The target is the bacterial PTS system lactose-specific EIIA component.

Target sequence: MNDQNTLNESEDQDPEMVSFGLIAQAGAARSMAFEALKAAKQGDFIHAEELLKQADSSILEAHHIQTSLLSKEARGEHTKVDVILVHAQDHLMTAILAKELIAEMVELYKKLDASA

Starting minibinder sequence: SKSAKEQIEELIEKLSPENREKVRRIVNDYLEVVEAAPENDDDDDDDRKARVIALAADSALNLLISILGDDGREAAVAIVELLREIGVAALAQ

Predicted complex (target, then binder):
Amino acid sequence: MNDQNTLNESEDQDPEMVSFGLIAQAGAARSMAFEALKAAKQGDFIHAEELLKQADSSILEAHHIQTSLLSKEARGEHTKVDVILVHAQDHLMTAILAKELIAEMVELYKKLDASA
Amino acid sequence: SKSAKEQIEELIEKLSPENREKVRRIVNDYLEVVEAAPENDDDDDDDRKARVIALAADSALNLLISILGDDGREAAVAIVELLREIGVAALAQ
């Protein structure tokens, strides 16, 4: 029942839901990337590549959310910046970098496995 | 001569089928930012629009490099250079 949302505060929920969505997608991407690294260390490169593809999907969803905030800025609809949103952006940037570096590490483990 | 959008599509078509979809999503998100910046006479909007579009290009480049990896780095840079051309042209109007 929508009365639980309070009569006065429904608009504030959207910015927090955006930030938590970013954190959730970025966290999922980072977790899957590190699981891909674990799989690569064990020689399971098929599973590692599958996990990296899933990490990409989560990063793309997070990027889409972030870019929608930029579209709002371009329209003159300024997003209220708070610590939670800043933290969410940090999670997204670190997840992208972690996945990028881990993908290179997976390729390195493939080369090491092939030369053994 | 080919437009920037046509050149981007040609670069996308050279990618693997899986990467085409990912890259198109990134390109479309950028274009949505450019299209969201309305033409008007508000003095504050011009500098803000330029900064926002530049940030969107930087974000697209960061993600394209991550998605395409080392083998696709030249394509990522080429695509974003064309995206920046589109953004600059839109601001000039």
């Amino acid at each position: 029942m929508n009365d639980q949302n309070t009569l006065n505060e429904s608009e504030d929920q959207d910015p927090e839901m955006v930030s938590f969505g970013l954190i959730a997608q970025a966290g999922a991407a980072r977790s899957m990337a590190f699981e891909a690294l674990k799989a690569a260390k064990q020689g399971d490169f098929i599973h590692a590549e599958e996990l990296l593809k899933q990490a990409d999907s989560s990063i793309l969803e997070a990027h889409h959310i972030q870019t929608s905030l930029l579209s709002k800025e371009a329209r003159g609809e300024h997003t209220k910046v708070d610590v939670i949103l800043v933290h969410a952006q940090d999670h997204l940037m670190t997840a992208i970098l972690a996945k990028e570096l881990i993908a290179e590490m997976v390729e390195l483990y493939k080369k090491l496995d092939a030369s053994a | 001569s080919k437009s920037a959008k046509e050149q981007i599509e040609e670069l996308i078509e050279k990618l693997s089928p899986e990467n085409r979809e990912k890259v198109r999503r990134i390109v479309n998100d950028y274009l949505e930012v450019v299209e969201a910046a309305p033409e008007n006479d508000d003095d504050d909007d011009d500098d803000r629009k330029a900064r926002v579009i530049a940030l969107a290009a930087d974000s697209a480049l960061n993600l394209l490099i991550s998605i395409l990896g080392d083998d696709g780095r030249e394509a990522a840079v080429a695509i974003v250079e064309l995206l920046r051309e589109i953004g600059v042209a839109a601001l000039a109007q």

All structures and outcomes here come from computed predictions, not measurements, and real binding may differ.

The first mutant combines E32K, V33Q and V52F. The binder's Glu32 grazes target Ser71, while Val33 and Val52 both rest against target Leu70, with Val52 also reaching Glu73 and Ala74. Following these substitutions, the binder is predicted to bind far more weakly. No reliable pose emerges, perhaps because neither polar glutamine nor bulky phenylalanine fits around that leucine as valine does. The start remains the working design.

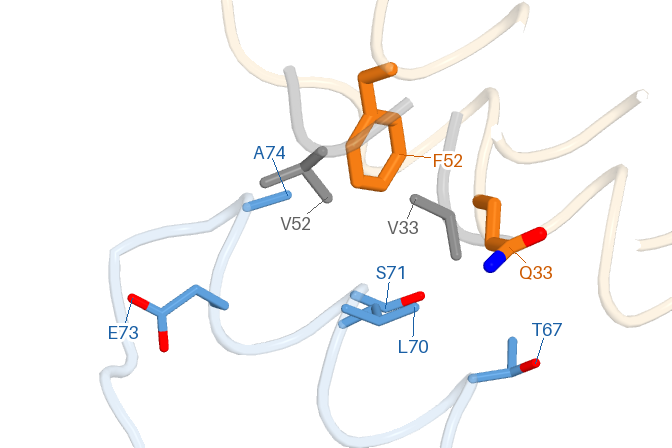
V33Q and V52F near target Leu70, Glu73 and Ala74, with old side chains gray, new ones orange and target residues blue. Each close-up shows one of several predicted models, with close polar atoms joined by dashes; some don't hold up in repeat predictions, and the text doesn't count them.

Next come I26M and S66L. Binder Ile26 lies against target Leu60, and binder Ser66 hydrogen-bonds to target Lys99 and touches Glu100. Owing to this pair, the modelled complex weakens sharply and has no dependable arrangement. Losing serine's small polar side chain may matter, though the methionine could also be responsible.

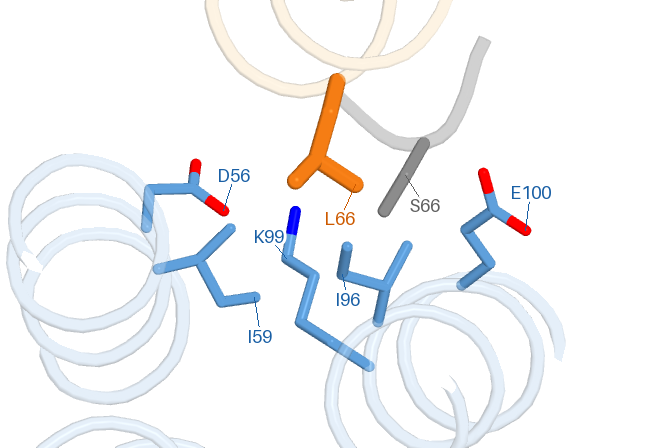
S66L near target Ile96, Lys99 and Glu100.

E18S and I65K replace a binder glutamate salt-bridged to target Lys53 and an isoleucine that skims target Glu100. Predicted binding, given these substitutions, stays about level, and neither is kept. Binder Ser18 finds no lasting partner and Lys65 only skims the same glutamate, suggesting that the salt bridge is dispensable.

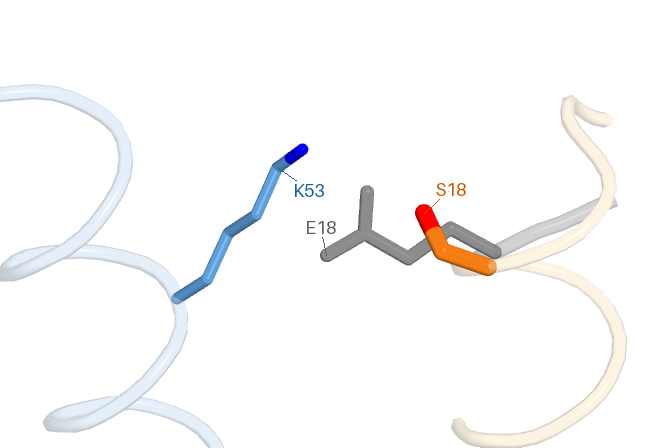
E18S near target Lys53.

K22E, L63R and I67V alter both contacting helices. Binder Lys22 pairs with target Asp56 and touches Leu60, binder Leu63 nestles against target Ile59, His63 and Ile96, and binder Ile67 meets target Asp56. With all three applied, predicted binding is greatly reduced. The binder cannot be placed reliably, plausibly because one acid now faces another and a charge enters a largely nonpolar patch.

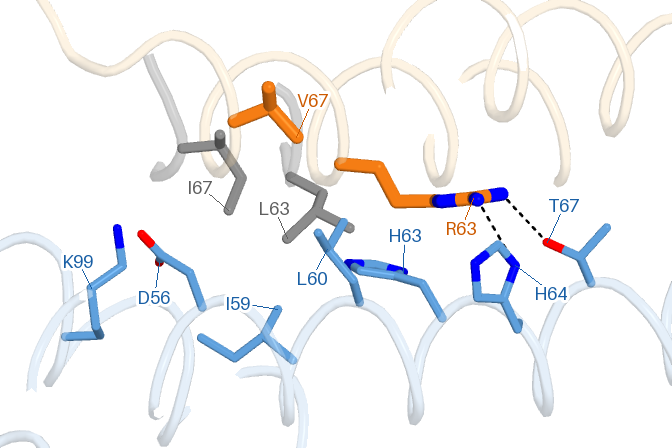
L63R and I67V near target Asp56, Ile59 and His63.

Another mutant joins I67V with Y30M and R48Q. Binder Ile67 touches target Asp56, Tyr30 has no consistent partner, and Arg48 bonds to the backbone of target Glu73 and leans on His78. Following these changes, the complex shows impaired predicted binding. Binder Gln48 bonds to target Glu73 but leaves His78, Val67 merely brushes target Lys99, and Met30 stays unengaged. The shorter side chains at 48 and 67 may cover too little surface.

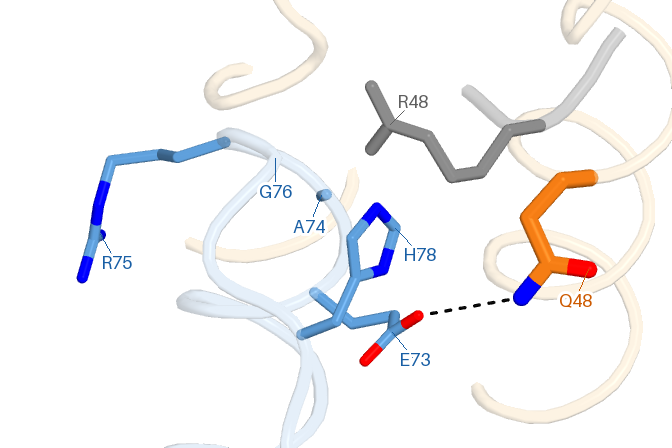
R48Q near target Glu73 and His78.

In E32F, A37G and S66E, the first two binder residues start with faint contacts to target Ser71 and Ala74, and Ser66 with bonds to target Lys99. Prediction places this mutant far below the working design, without a trustworthy pose. Glutamate might seem to suit the lysine, but it may be too long for the site or repelled by target Glu100.

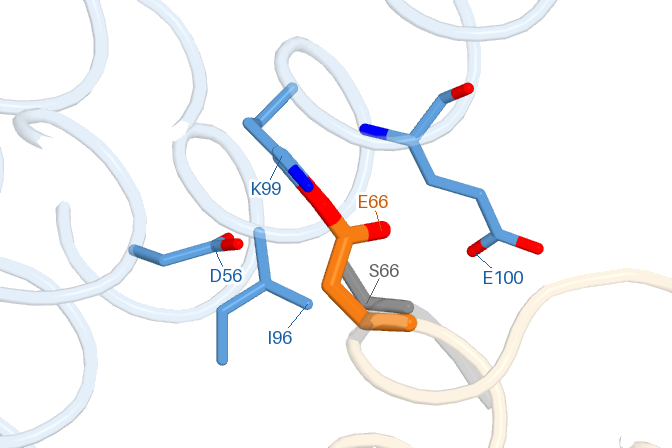
S66E near target Asp56, Lys99 and Glu100.

E32L, V33A and V52A revisit the binder glutamate beside target Ser71 and the two valines around target Leu70. Following these substitutions, the binder is expected to bind much more weakly. Its placement becomes uncertain, and the alanines probably leave gaps around the leucine.

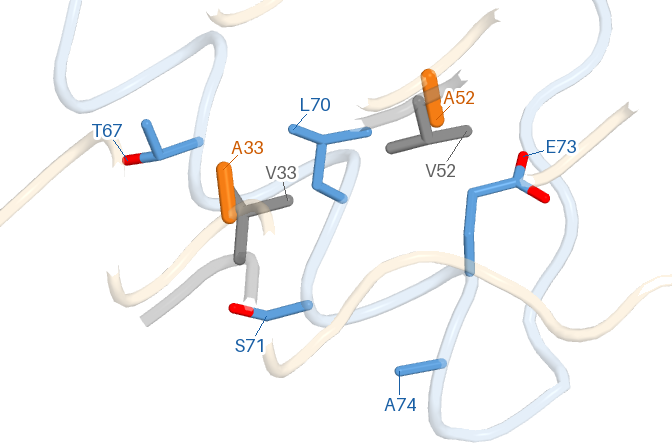
V33A and V52A near target Leu70 and Ala74.

A56Q and I65G change binder residues that only graze target Leu70 and Glu100, respectively. Owing to the pair, the predicted complex strengthens, and this becomes the working design. Binder Gln56 hydrogen-bonds to target Thr67 and lies against Leu70, while Gly65 makes no stable contact. Elsewhere, binder Glu32 gains target Thr67, Ile67 shifts from target Asp56 to Leu60, and Ser59 and Leu63 lose target Gln66 and Ile59, respectively. Glutamine's reach and polar tip are a plausible cause, though it is not tested alone.

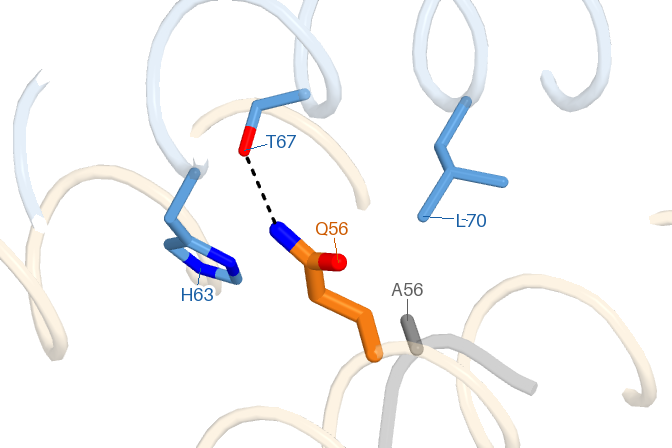
A56Q near target His63, Thr67 and Leu70.

R25E and D45E follow. Binder Arg25 lies across target Leu60 and forms a salt bridge with Glu61, whereas binder Asp45 has no regular contact. Predicted binding, given this pair, drops. Binder Glu25 bonds to target His64 instead, binder Asp29 stops packing against that histidine, and Glu45 brushes target His78. The new bond probably cannot repay the lost charge pairing.

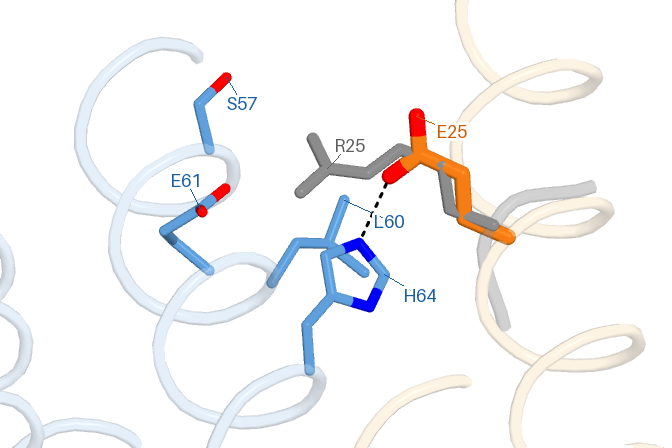
R25E near target Leu60, Glu61 and His64.

E32R and V52D replace binder residues resting on target Thr67 and on target Leu70 and Glu73, respectively. With both applied, binding is expected to fall steeply. No convincing pose remains, and aspartate seems a poor match for a site between a leucine and another acid.

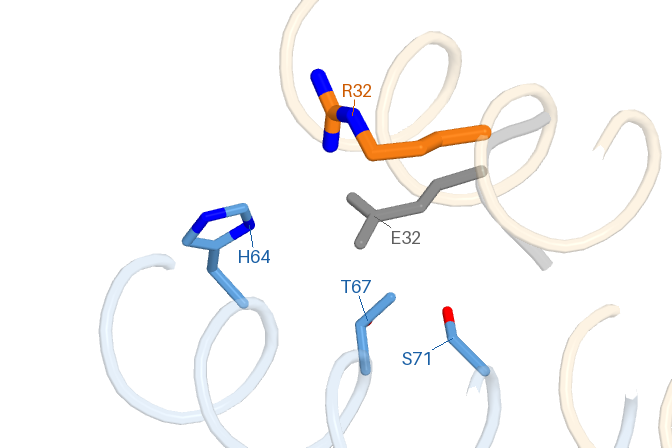
E32R near target His64, Thr67 and Ser71, with the mutant laid onto the earlier design's pose.

E32Q and L63F change the binder's contacts with target Thr67 and His63, respectively. Following them, the modelled complex shows severely impaired binding and no settled geometry. The rigid aromatic ring may crowd the histidine, although an effect of losing binder Glu32 cannot be excluded.

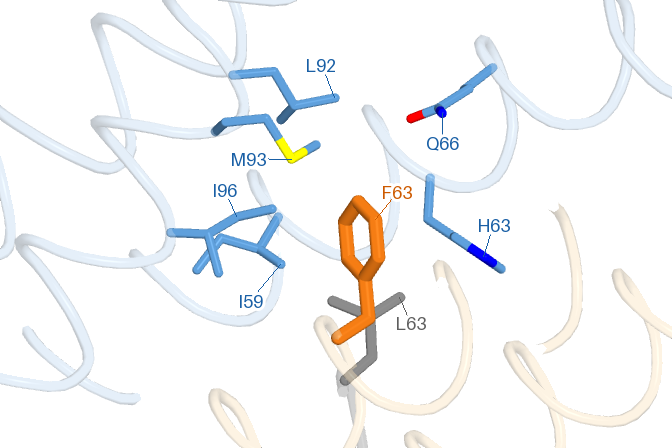
L63F near target Ile59, His63 and Ile96.

R48H, K49R and L63I alter binder residues that touch target His78, Ala74 and His63, in that order. Prediction puts this mutant roughly level with the working design, which stands. Binder His48 keeps target His78 and bonds to Glu73, Arg49 only grazes target Ala74, and Ile63 contacts target Ile59, His63 and Ile96. Binder Ser66 loses a bond to target Lys99, so gains and losses may cancel.

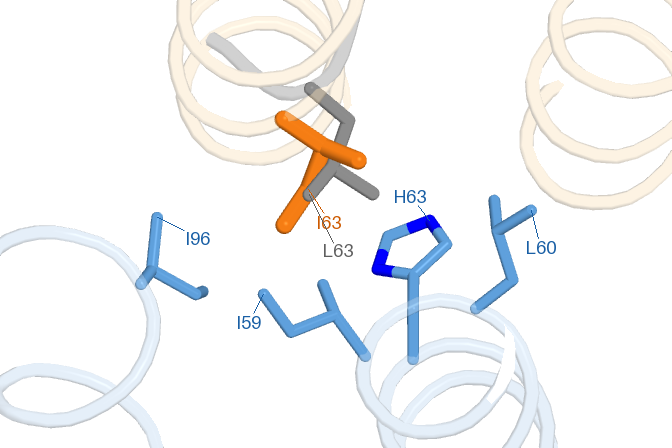
L63I near target Ile59, His63 and Ile96.

E18Q, R48H and L63F replace the binder's partners for target Lys53, His78 and His63. Following these substitutions, the binder is predicted to bind far more weakly, with no credible pose. Earlier mutants tolerated both His48 and the loss of Glu18 from the binder, so suspicion falls again on phenylalanine's bulk.

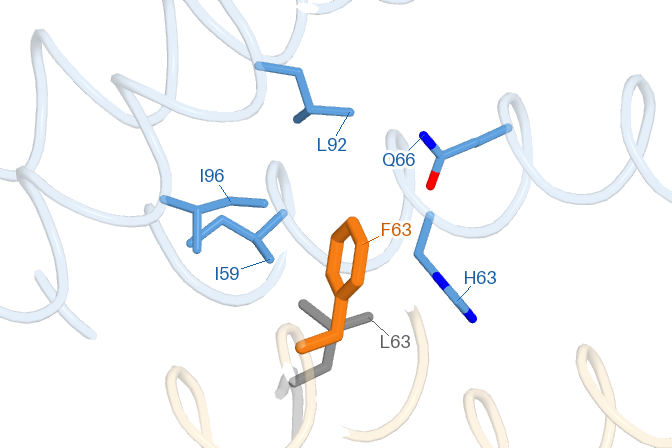
L63F near target His63, Gln66 and Leu92.

D45E, S59L and L63T come next. Binder Asp45 has no lasting partner, while Ser59 hydrogen-bonds to target His63 and Leu63 presses against it. Owing to the three substitutions, the modelled complex strengthens greatly, giving a new working design. The roles at the histidine swap: binder Leu59 covers it and target Gln66, while Thr63 touches it and supplies the hydrogen bond. Binder Glu45 only brushes target Gly76.

Nearby, binder Ile26 gains target His63, Asp29 bonds to target Thr67, and Val52 regains target Ala74, although Glu32 and Ser66 give up some contacts. A snugger fit around the histidine probably explains the gain, but no substitution is isolated.

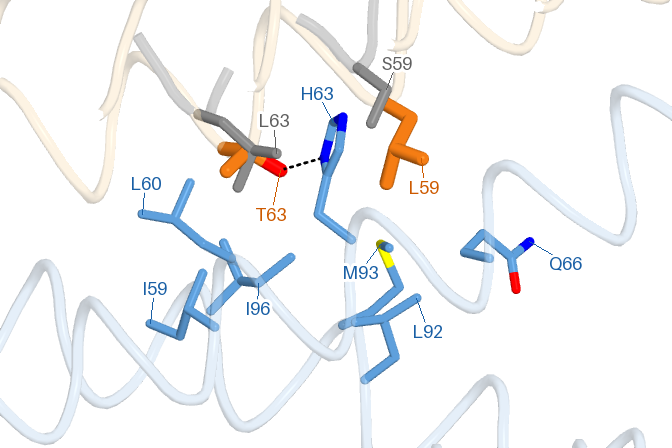
L63T and S59L near target His63 and Gln66.

In K49F, V52L and Q56W, binder Lys49 starts by skimming target Ala74, Val52 by touching target Leu70, Glu73 and Ala74, and Gln56 by bonding to target Thr67 beside Leu70. Predicted binding, given these substitutions, drops sharply. Binder Phe49 rests on target Ala74, and Trp56 keeps the Thr67 bond and spans target His63 to Leu70. However, Leu52 retains only target Glu73, and binder Asp29 loses target His63 and its Thr67 bond. The added bulk may disturb neighboring contacts.

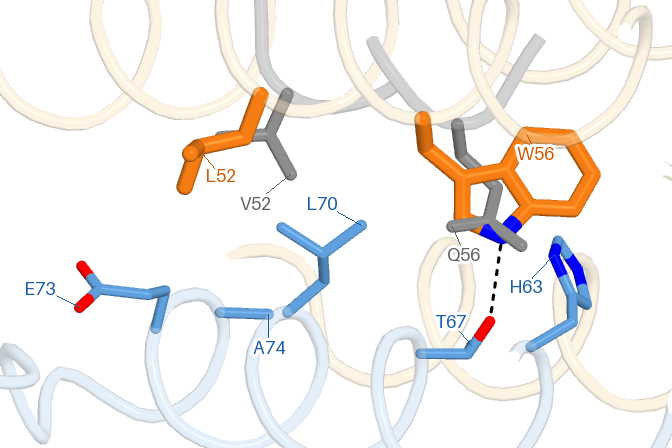
Q56W and V52L near target His63, Thr67, Leu70 and Glu73.

A4L changes a binder residue with no steady target partner, and D70P a loop residue whose backbone bonds to target Glu104. With both applied, predicted binding is roughly maintained, and neither is adopted. Binder Leu4 stays unengaged. Pro70, lacking a backbone NH, simply rests against the glutamate, suggesting that this bond matters little.

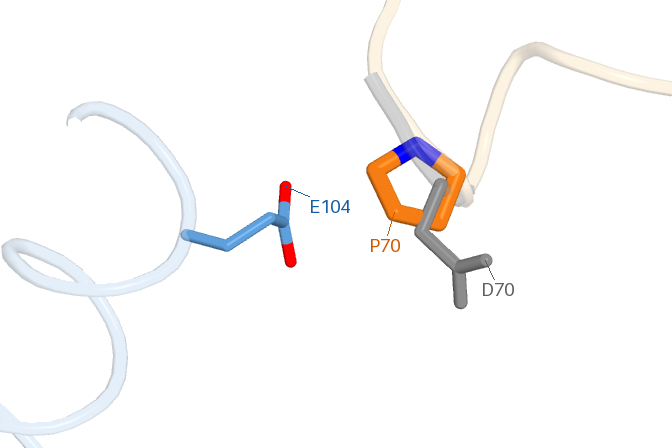
D70P near target Glu104.

Q56V and S66N replace the binder glutamine that engages target Thr67 and Leu70, and the serine that touches target Ile96 and bonds to it and Lys99. Following this pair, the complex shows greatly impaired predicted binding. Binder Val56 keeps target Leu70 but cannot bond to Thr67. Asn66 adds a bond to target Lys99 but no longer packs against Ile96, and binder Val33 slips from target Leu70 toward Ser71. The lost bond and shifted packing probably outweigh the additions.

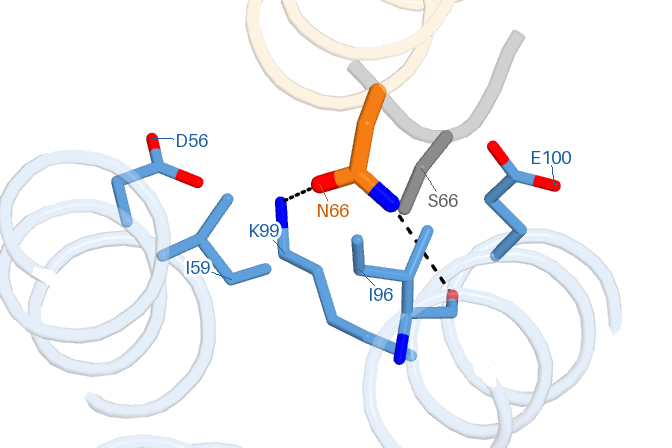
S66N near target Ile96, Lys99 and Glu100.

The best design carries D45E, A56Q, S59L, L63T and I65G. It is predicted to bind far better than the start, with a confidently modelled interface.

Final sequence: SKSAKEQIEELIEKLSPENREKVRRIVNDYLEVVEAAPENDDDDEDDRKARVIALQADLALNTLGSILGDDGREAAVAIVELLREIGVAALAQ

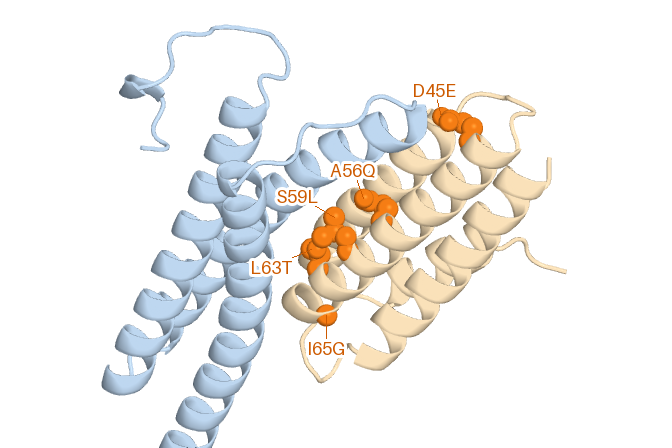
The final complex, with the target pale blue, the binder pale orange and side chains that differ from the start as orange spheres.

The predictions favor a close fit along the target helix bearing His63, Thr67 and Leu70, though grouped substitutions make individual preferences tentative. Target His63 suits leucine at binder position 59 and a small hydrogen-bonding threonine at 63. Target Thr67 suits polar partners at binder Gln56 and Asp29, and target Leu70 suits valines at 33 and 52. Binder Lys22 and Arg25 complement target Asp56 and Glu61, flanking Ile26 against target Leu60, while a small serine at 66 fits beside target Ile96 and Lys99. Binder positions 18 and 70 appear more forgiving.

The predictions disfavor acids at binder positions 22 and 25, phenylalanine or arginine at 63, tryptophan or valine at 56, larger residues at 66, and replacing either valine at 33 or 52. Every mutant altering binder Glu32 also fares badly, though always alongside another likely cause.